Side-chain edits in a minibinder against a phage gp6-like head-tail connector protein

The target is the phage gp6-like head-tail connector protein from Aneurinibacillus.

Target sequence: MVRLVIPPLAEPLSLEEAKMHLRVEYDDEDAMIQSLIRAAREYCENFQRRAYVSQVWELYLDTFPAQIELPRPPLLSVEAITYRDAKGEQHTLSPDAYIIDAATEPGRVFITSAPKIALFPASPVTIRFVAGYEPVITDGNTDYAAGVPDAVKQAMRLLIGHWYENREAVTIGQMPTAVPFSVEALLWQDRVF

Starting binder sequence: MKELVKKVAEKFLRRQSKRPEDYEVYFEIVNDDIIAIFLRDKKTGRFVSMFILRIEEVMKEAQ

Modelled complex:
């Protein structure tokens, strides 16, 4: 079981970029367009089973297996591995007890020295990790979307454009169910199964 | 905030048997409530780790 703990620090497309694609020059629709950006990003992330921009997830486990695959690649870092003992008291696993492999997809954790204690019965083990494509940091500026593939950004533009053209249906509580084939074609090559 | 972030980064580095003086800490406050922390290895100049915490988590970790 996995849970989003901190949402993406930015969107892969800015409001300005989305407005440029839509040829919208006014600010009156900014909130609606921001919602379309979020929806497009969530659709693409779920389609590919990835995380695009730096975000924090927690994976919950019942035991310490020898090897753990982390969902939502790419893996940027593992922040902590914690566990609860039989009395419910929380402990932090020493980094010396595991090895992180972020060079492959999925990212992996190899538990080399599991605690020799009885664990809490329900989801005692938690892995907190950062997922997303690498940001670029220059002279006090961070571009969190820098590593997001252009195909993803283009798929998002197509989705936003499609939903914007059909925005009356969205206003009355209907979303178009058909996704343009070009969106799936753009997303297919980096999809994780 | 700068001093609290440095404490959190030092705590993490010491847990990994790494000397805090070998690393530089860069951080950024995002949306007024989230802190992104980056650790740069002074010897190589490369960012080697990233942590994302809510401000209240930084306060708690710095204790």
């Amino acid at each position: 079981m996995v849970r989003l703990v901190i949402p993406p620090l930015a969107e892969p497309l800015s409001l300005e970029e989305a407005k440029m694609h839509l040829r919208v020059e006014y600010d009156d629709e900014d909130a609606m367009i921001q919602s379309l950006i979020r929806a497009a990003r969530e659709y693409c992330e779920n389609f590919q089973r990835r995380a695009y921009v730096s975000q924090v997830w927690e994976l919950y486990l019942d035991t310490f297996p020898a090897q753990i695959e982390l969902p939502r690649p790419p893996l940027l870092s593992v922040e902590a591995i914690t566990y609860r003992d039989a009395k419910g008291e929380q402990h932090t696993l020493s980094p010396d007890a595991y090895i992180i492999d972020a060079a492959t997809e999925p990212g992996r954790v190899f538990i080399t020295s599991a605690p020799k204690i009885a664990l809490f019965p329900a989801s005692p083990v938690t892995i907190r990790f950062v997922a997303g494509y690498e940001p670029v940091i220059t002279d006090g500026n961070t571009d969190y979307a820098a590593g997001v593939p252009d195909a993803v950004k283009q798929a998002m533009r197509l989705l936003i454009g499609h939903w914007y053209e059909n925005r009356e249906a969205v206003t009355i509580g209907q979303m178009p169910t058909a996704v343009p084939f070009s969106v799936e074609a753009l997303l297919w090559q980096d999809r994780v199964f | 905030m700068k001093e609290l972030v440095k404490k959190v980064a030092e705590k993490f580095l010491r847990r990994q048997s790494k000397r805090p003086e070998d690393y530089e800490v860069y951080f950024e406050i995002v949306n007024d409530d989230i802190i992104a922390i980056f650790l740069r290895d002074k010897k190589t100049g490369r960012f080697v780790s990233m942590f994302i915490l809510r401000i209240e988590e930084v306060m708690k970790e710095a204790q």

All structures and binding effects described here are computed predictions, not experimental findings.

(1) The first variant changes the binder's Phe51 to Gln in the third strand, where the ring lies against the target's Glu79. From what the model says, the edit likely has no effect on binding, and the starting design remains the running best. Gln51 rests on the same glutamate, which suggests that this contact does not require an aromatic ring.

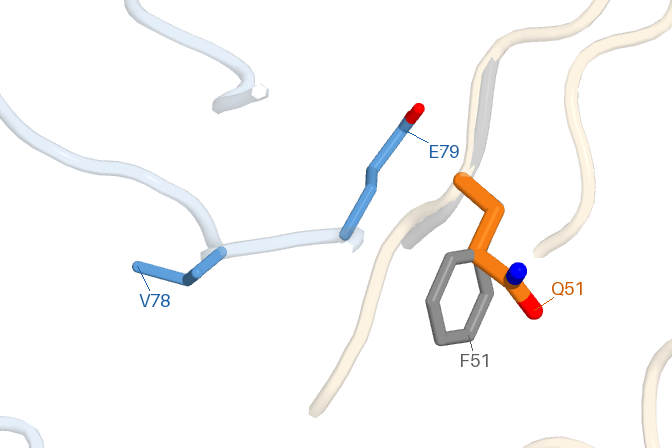
Phe51 to Gln beside the target's Val78 and Glu79, with the old side chain in gray, the new one in orange and target residues in blue. In every panel, a dashed line is a polar contact in that particular model; only those that persist from model to model count as bonds in the text.

(2) The binder's Glu28, in the first strand, hydrogen-bonds to the target's Thr142 and Tyr144 and packs against the tyrosine. It would seem that changing Glu28 to Asp leaves predicted affinity higher, and this variant becomes the running best. Asp28 retains only the hydrogen bond to Tyr144, while the binder's Phe38 gains contact with the target's Pro135. The shorter acid may let its neighbors settle differently, but the contacts alone do not clearly explain the gain.

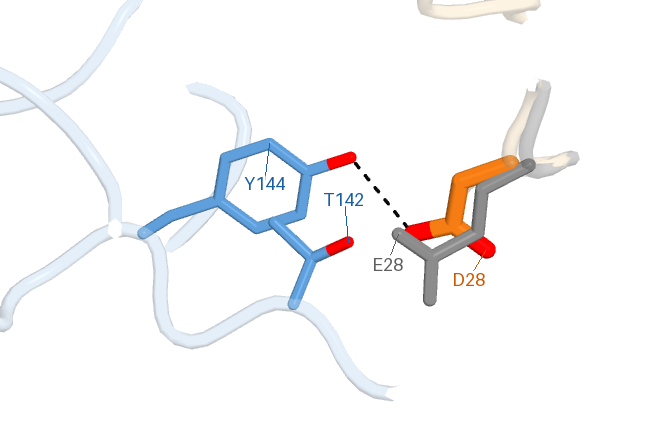
Glu28 to Asp, shown with the target's Thr142 and Tyr144.

(3) With Asp28 in place, this variant changes the binder's Phe51 to Met, again replacing the ring that meets the target's Glu79. The edit appears inconsequential for predicted binding and is not kept. Met51 preserves the contact. Since aromatic, polar and flexible nonpolar side chains all serve, the position probably asks for little specific chemistry.

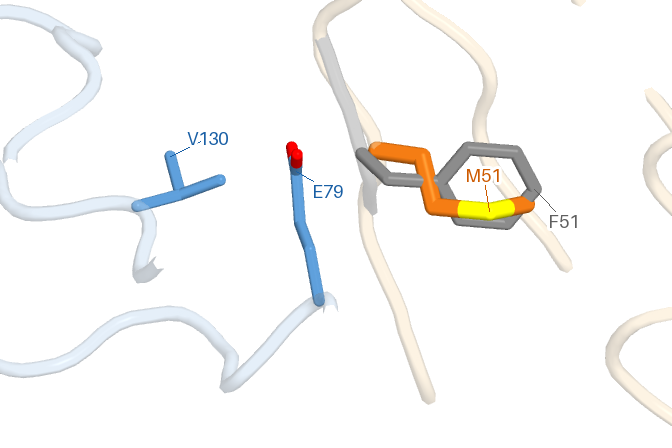
Phe51 to Met, shown with the target's Glu79 and Val130.

(4) Ile52, in the binder's third strand, packs among the target's Ile6, Leu9, Ser54, Val56 and Val130, and makes backbone hydrogen bonds to Glu79 and Arg128. On a first assessment, changing Ile52 to Ser seems to hurt predicted binding severely, and the running best stands. Ser52 holds only the Ile6 contact and the backbone bond to Glu79. The binder's Val30, Ile34 and Arg54 also lose their packing on the target's Tyr144, Leu9 and Ile6, respectively. A small polar side chain presumably cannot fill this largely hydrophobic patch, so the surrounding interface loosens too.

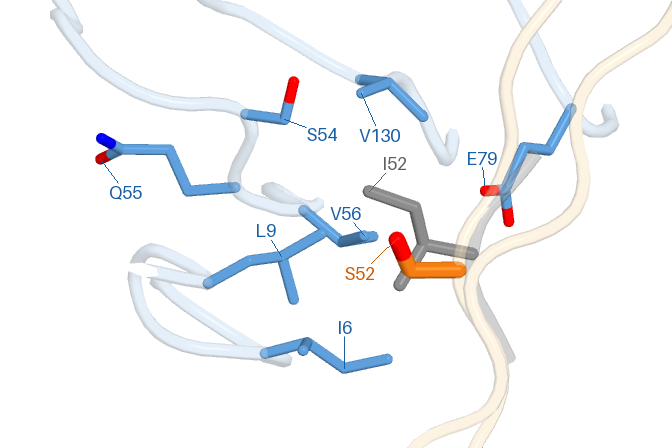
Ile52 to Ser among the target's Ile6, Leu9, Ser54, Gln55, Val56, Glu79 and Val130.

(5) The next edit is Phe47 to Arg, in a binder loop where the phenylalanine leans on the target's Ile137. According to the model, it likely enhances binding, and it joins Asp28 in the running best. Arg47 forms a salt bridge with the target's Glu134, packs on Leu76 and hydrogen-bonds to that leucine's backbone. The binder's Met50 also shifts from the target's Ser54 to Leu76 and Val130. Arginine's length and positive charge plausibly let it engage polar partners that a phenyl ring cannot use.

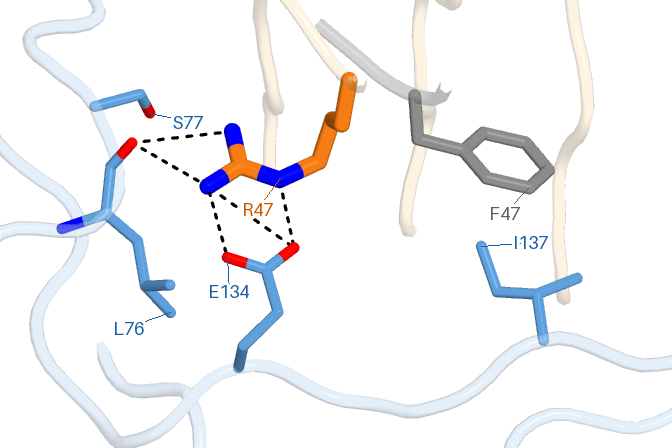
Phe47 to Arg, shown with the target's Leu76, Ser77, Glu134 and Ile137.

(6) Met50, in the binder's third strand, now packs on the target's Leu76 and Val130 and makes a backbone hydrogen bond to Ser77. Changing Met50 to Tyr would seem to leave predicted affinity where it was, so methionine stays. Tyr50 keeps those interactions, adds packing on the target's Ser54 and Pro135, and hydrogen-bonds to Ser54. The binder's Phe38 reaches the target's Thr142, but Arg47 no longer packs on Leu76. The site evidently has room for a ring, though the richer contacts bring no clear advantage.

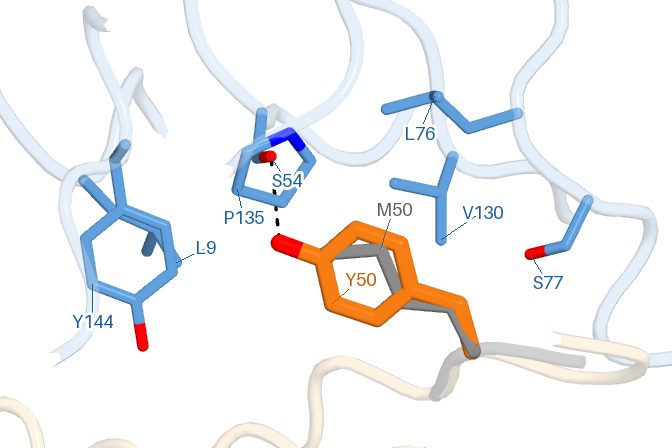
Met50 to Tyr, shown with the target's Leu9, Ser54, Leu76, Ser77, Val130, Pro135 and Tyr144.

(7) This variant changes Arg40 to Ile in the binder's second strand, where the arginine has no lasting contact with the target. The edit appears immaterial to predicted binding and is set aside. Ile40 only grazes the target's Ile137, probably too lightly for the hydrophobic pairing to matter.

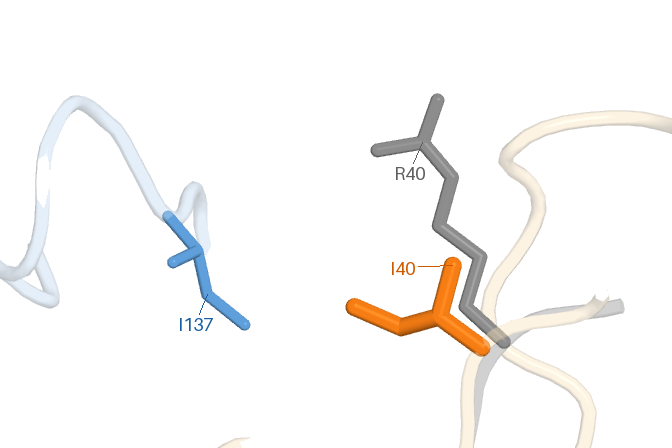
Arg40 to Ile near the target's Ile137.

(8) Glu56, in the binder's second helix, makes no persistent contact with the target. At first reading, Glu56 to Pro seems neutral for computed binding, and the running best is unchanged. Pro56 likewise stays clear of the target. Proline often disrupts helices, but it may be tolerated here because the position is near the start of one.

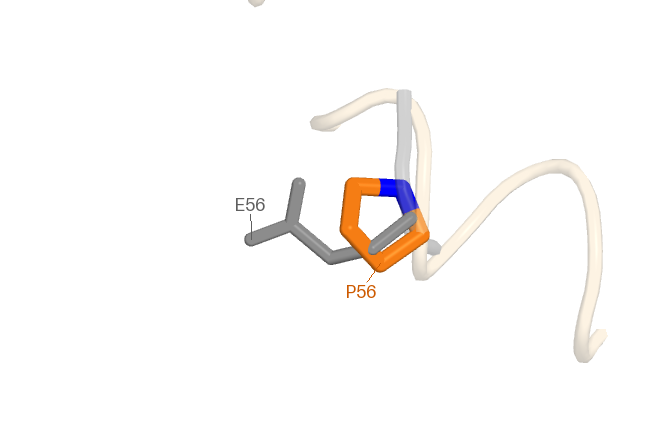
Glu56 to Pro, with no target residue close enough to be drawn.

(9) The binder's Arg47 to Gln replaces the loop residue that pairs with the target's Glu134 and both packs on and hydrogen-bonds to Leu76. The model indicates that this likely diminishes binding, so arginine is retained. Gln47 still hydrogen-bonds to Glu134, but the salt bridge and the Leu76 interactions disappear, and the binder's Met50 slips from Leu76 back to Ser54. Read alongside phenylalanine, the result suggests that polarity alone is insufficient and that charge and reach matter.

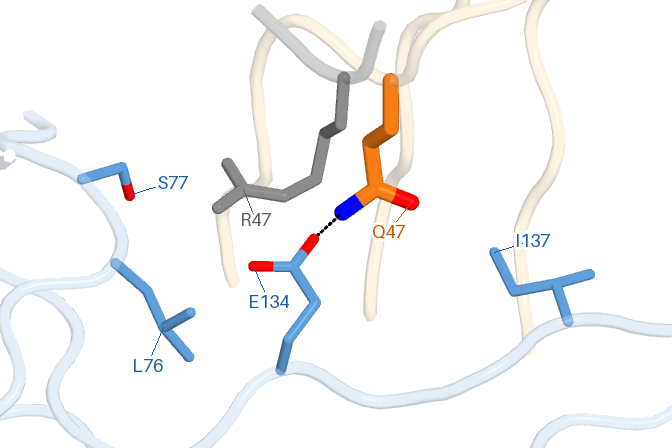
Arg47 to Gln, shown with the target's Leu76, Ser77, Glu134 and Ile137.

(10) Phe38, in the binder's second strand, covers the target's Pro135 and Ile137. It would seem that Phe38 to Ile leaves predicted affinity much as it was, and the edit is not carried forward. Ile38 touches Ile137 alone. The binder's Met50 exchanges the target's Leu76 for Tyr144, Val30 leaves Tyr144, and Tyr26 loses its hydrogen bond to Thr142. These contacts appear dispensable, and a smaller hydrophobic side chain may be enough here.

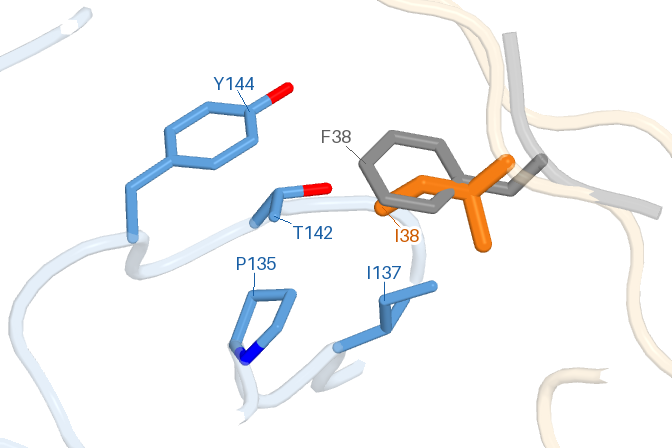
Phe38 to Ile, shown with the target's Pro135, Ile137, Thr142 and Tyr144.

(11) The edit Leu53 to Tyr falls in the binder's third strand, where the leucine only brushes the target's Ile6, Glu79 and Arg128. It appears to be of no consequence for modelled binding, and leucine stays. Tyr53 skims the same residues, so its extra bulk probably finds little additional target surface to cover.

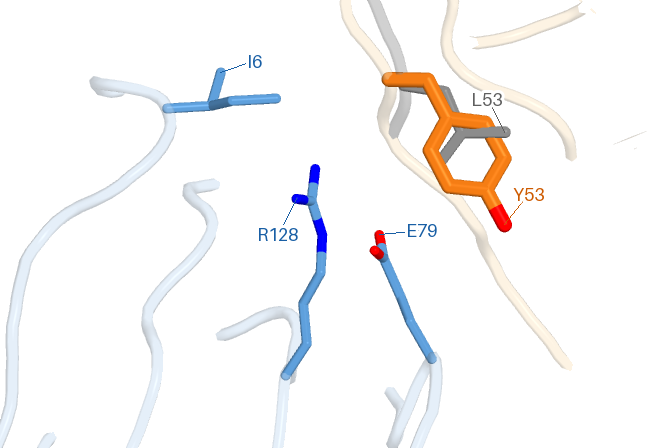
Leu53 to Tyr near the target's Ile6, Glu79 and Arg128.

(12) Tyr26, in the binder's first strand, packs on the target's Ile137 and Gly140 and hydrogen-bonds to Thr142. On initial inspection, Tyr26 to Arg seems neutral for predicted binding, and it is not adopted. Arg26 maintains the Ile137 and Thr142 interactions and hydrogen-bonds to the Gly140 backbone. The binder's Asp28 gains a bond to Thr142, while Val30 and Phe38 lose contact with the target's Tyr144 and Pro135, respectively. Like tyrosine, arginine offers a nonpolar stretch ending in a hydrogen-bond donor, which may explain their interchangeability.

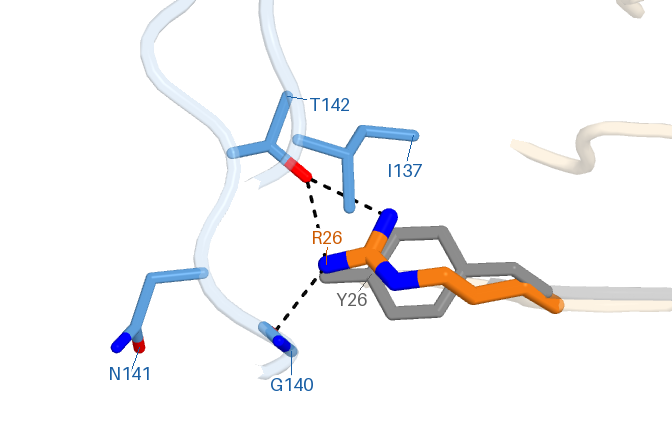
Tyr26 to Arg, shown with the target's Ile137, Gly140, Asn141 and Thr142.

(13) The binder's Asp28 to Glu restores the original residue where aspartate hydrogen-bonds to the target's Tyr144, this time with Arg47 present. Going by the model, the edit likely has no effect on binding, and Asp28 remains. Glu28 again bonds to Thr142 and Tyr144 and packs on the latter, while the binder's Tyr26 loses its bond to Thr142. The earlier preference for aspartate is therefore not reproduced, and it may depend on the rest of the design.

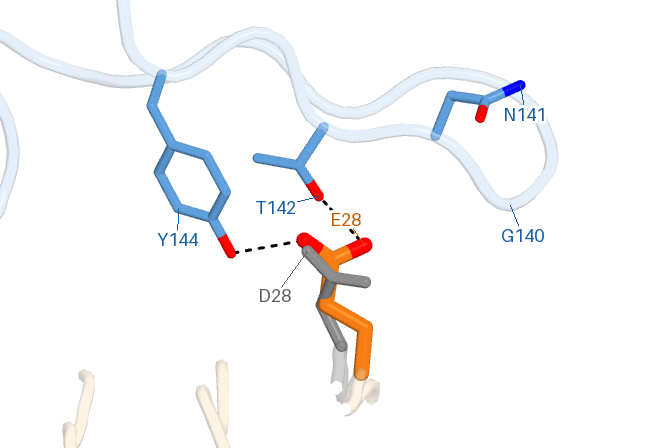
Asp28 to Glu, shown with the target's Gly140, Asn141, Thr142 and Tyr144.

(14) Arg15, in the binder's first helix, makes only glancing contact with the target's Asp96. Changing Arg15 to Asn would seem to leave expected affinity unaltered, and the running best stands. Asn15 lightly touches the target's Pro95 and Asp96. The opposite charges were probably too loosely associated to contribute much.

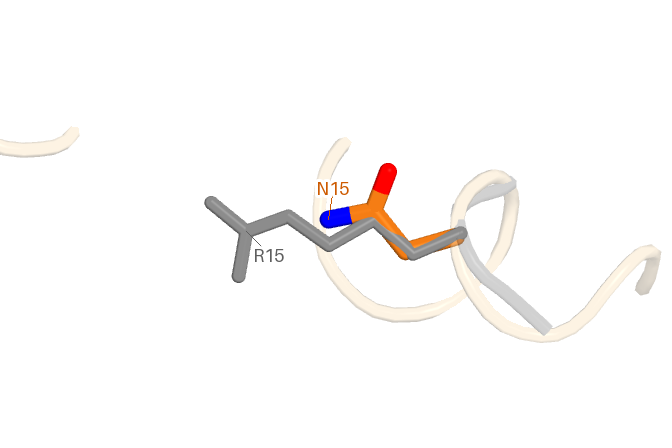
Arg15 to Asn, with no target residue near enough to appear.

(15) The binder's Asp28 to Lys reverses the charge of the residue that hydrogen-bonds to the target's Tyr144. The edit appears detrimental to predicted binding and is discarded. Lys28 bonds to the backbone of the target's Gly140 instead, and the binder's Tyr26 loses its hold on Ile137, Gly140 and Thr142. Both acids can accept a hydrogen bond from Tyr144, whereas lysine's charged amine cannot, and its long side chain may also displace Tyr26.

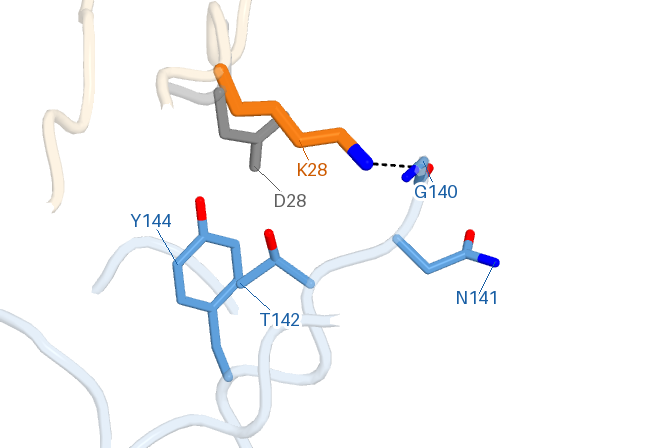
Asp28 to Lys, shown with the target's Gly140, Asn141, Thr142 and Tyr144.

The best design overall is variant 5, which carries Glu28 to Asp and Phe47 to Arg. It is predicted to bind far better than the starting design, and its interface is modelled with confidence.

Final binder sequence: MKELVKKVAEKFLRRQSKRPEDYEVYFDIVNDDIIAIFLRDKKTGRRVSMFILRIEEVMKEAQ

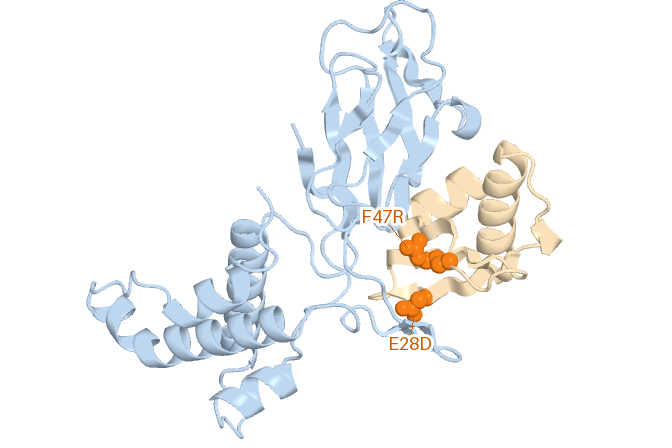
The whole final complex, with the target in pale blue, the binder in pale orange and the side chains that differ from the start as orange spheres.

The predictions favor an interface built on the binder's third strand, with backbone hydrogen bonds to the target's Ser77, Glu79 and Arg128, and a substantial hydrophobic side chain, isoleucine in this design, at position 52 against the target's Ile6, Leu9, Val56 and Val130. They also favor arginine at binder position 47, reaching the target's Glu134 and Leu76, and an acid at position 28 facing Tyr144, with aspartate preferred only in the earlier comparison. Binder positions 26, 38, 50 and 51 contact the target but tolerate the alternatives tried, and the edits at peripheral positions 15, 40, 53 and 56 make little difference. The binder's Gln16, Arg54 and Glu57 also touch the target but are untested. The predictions argue most strongly against a small polar residue at position 52, and also against giving up arginine at 47 or placing lysine at 28.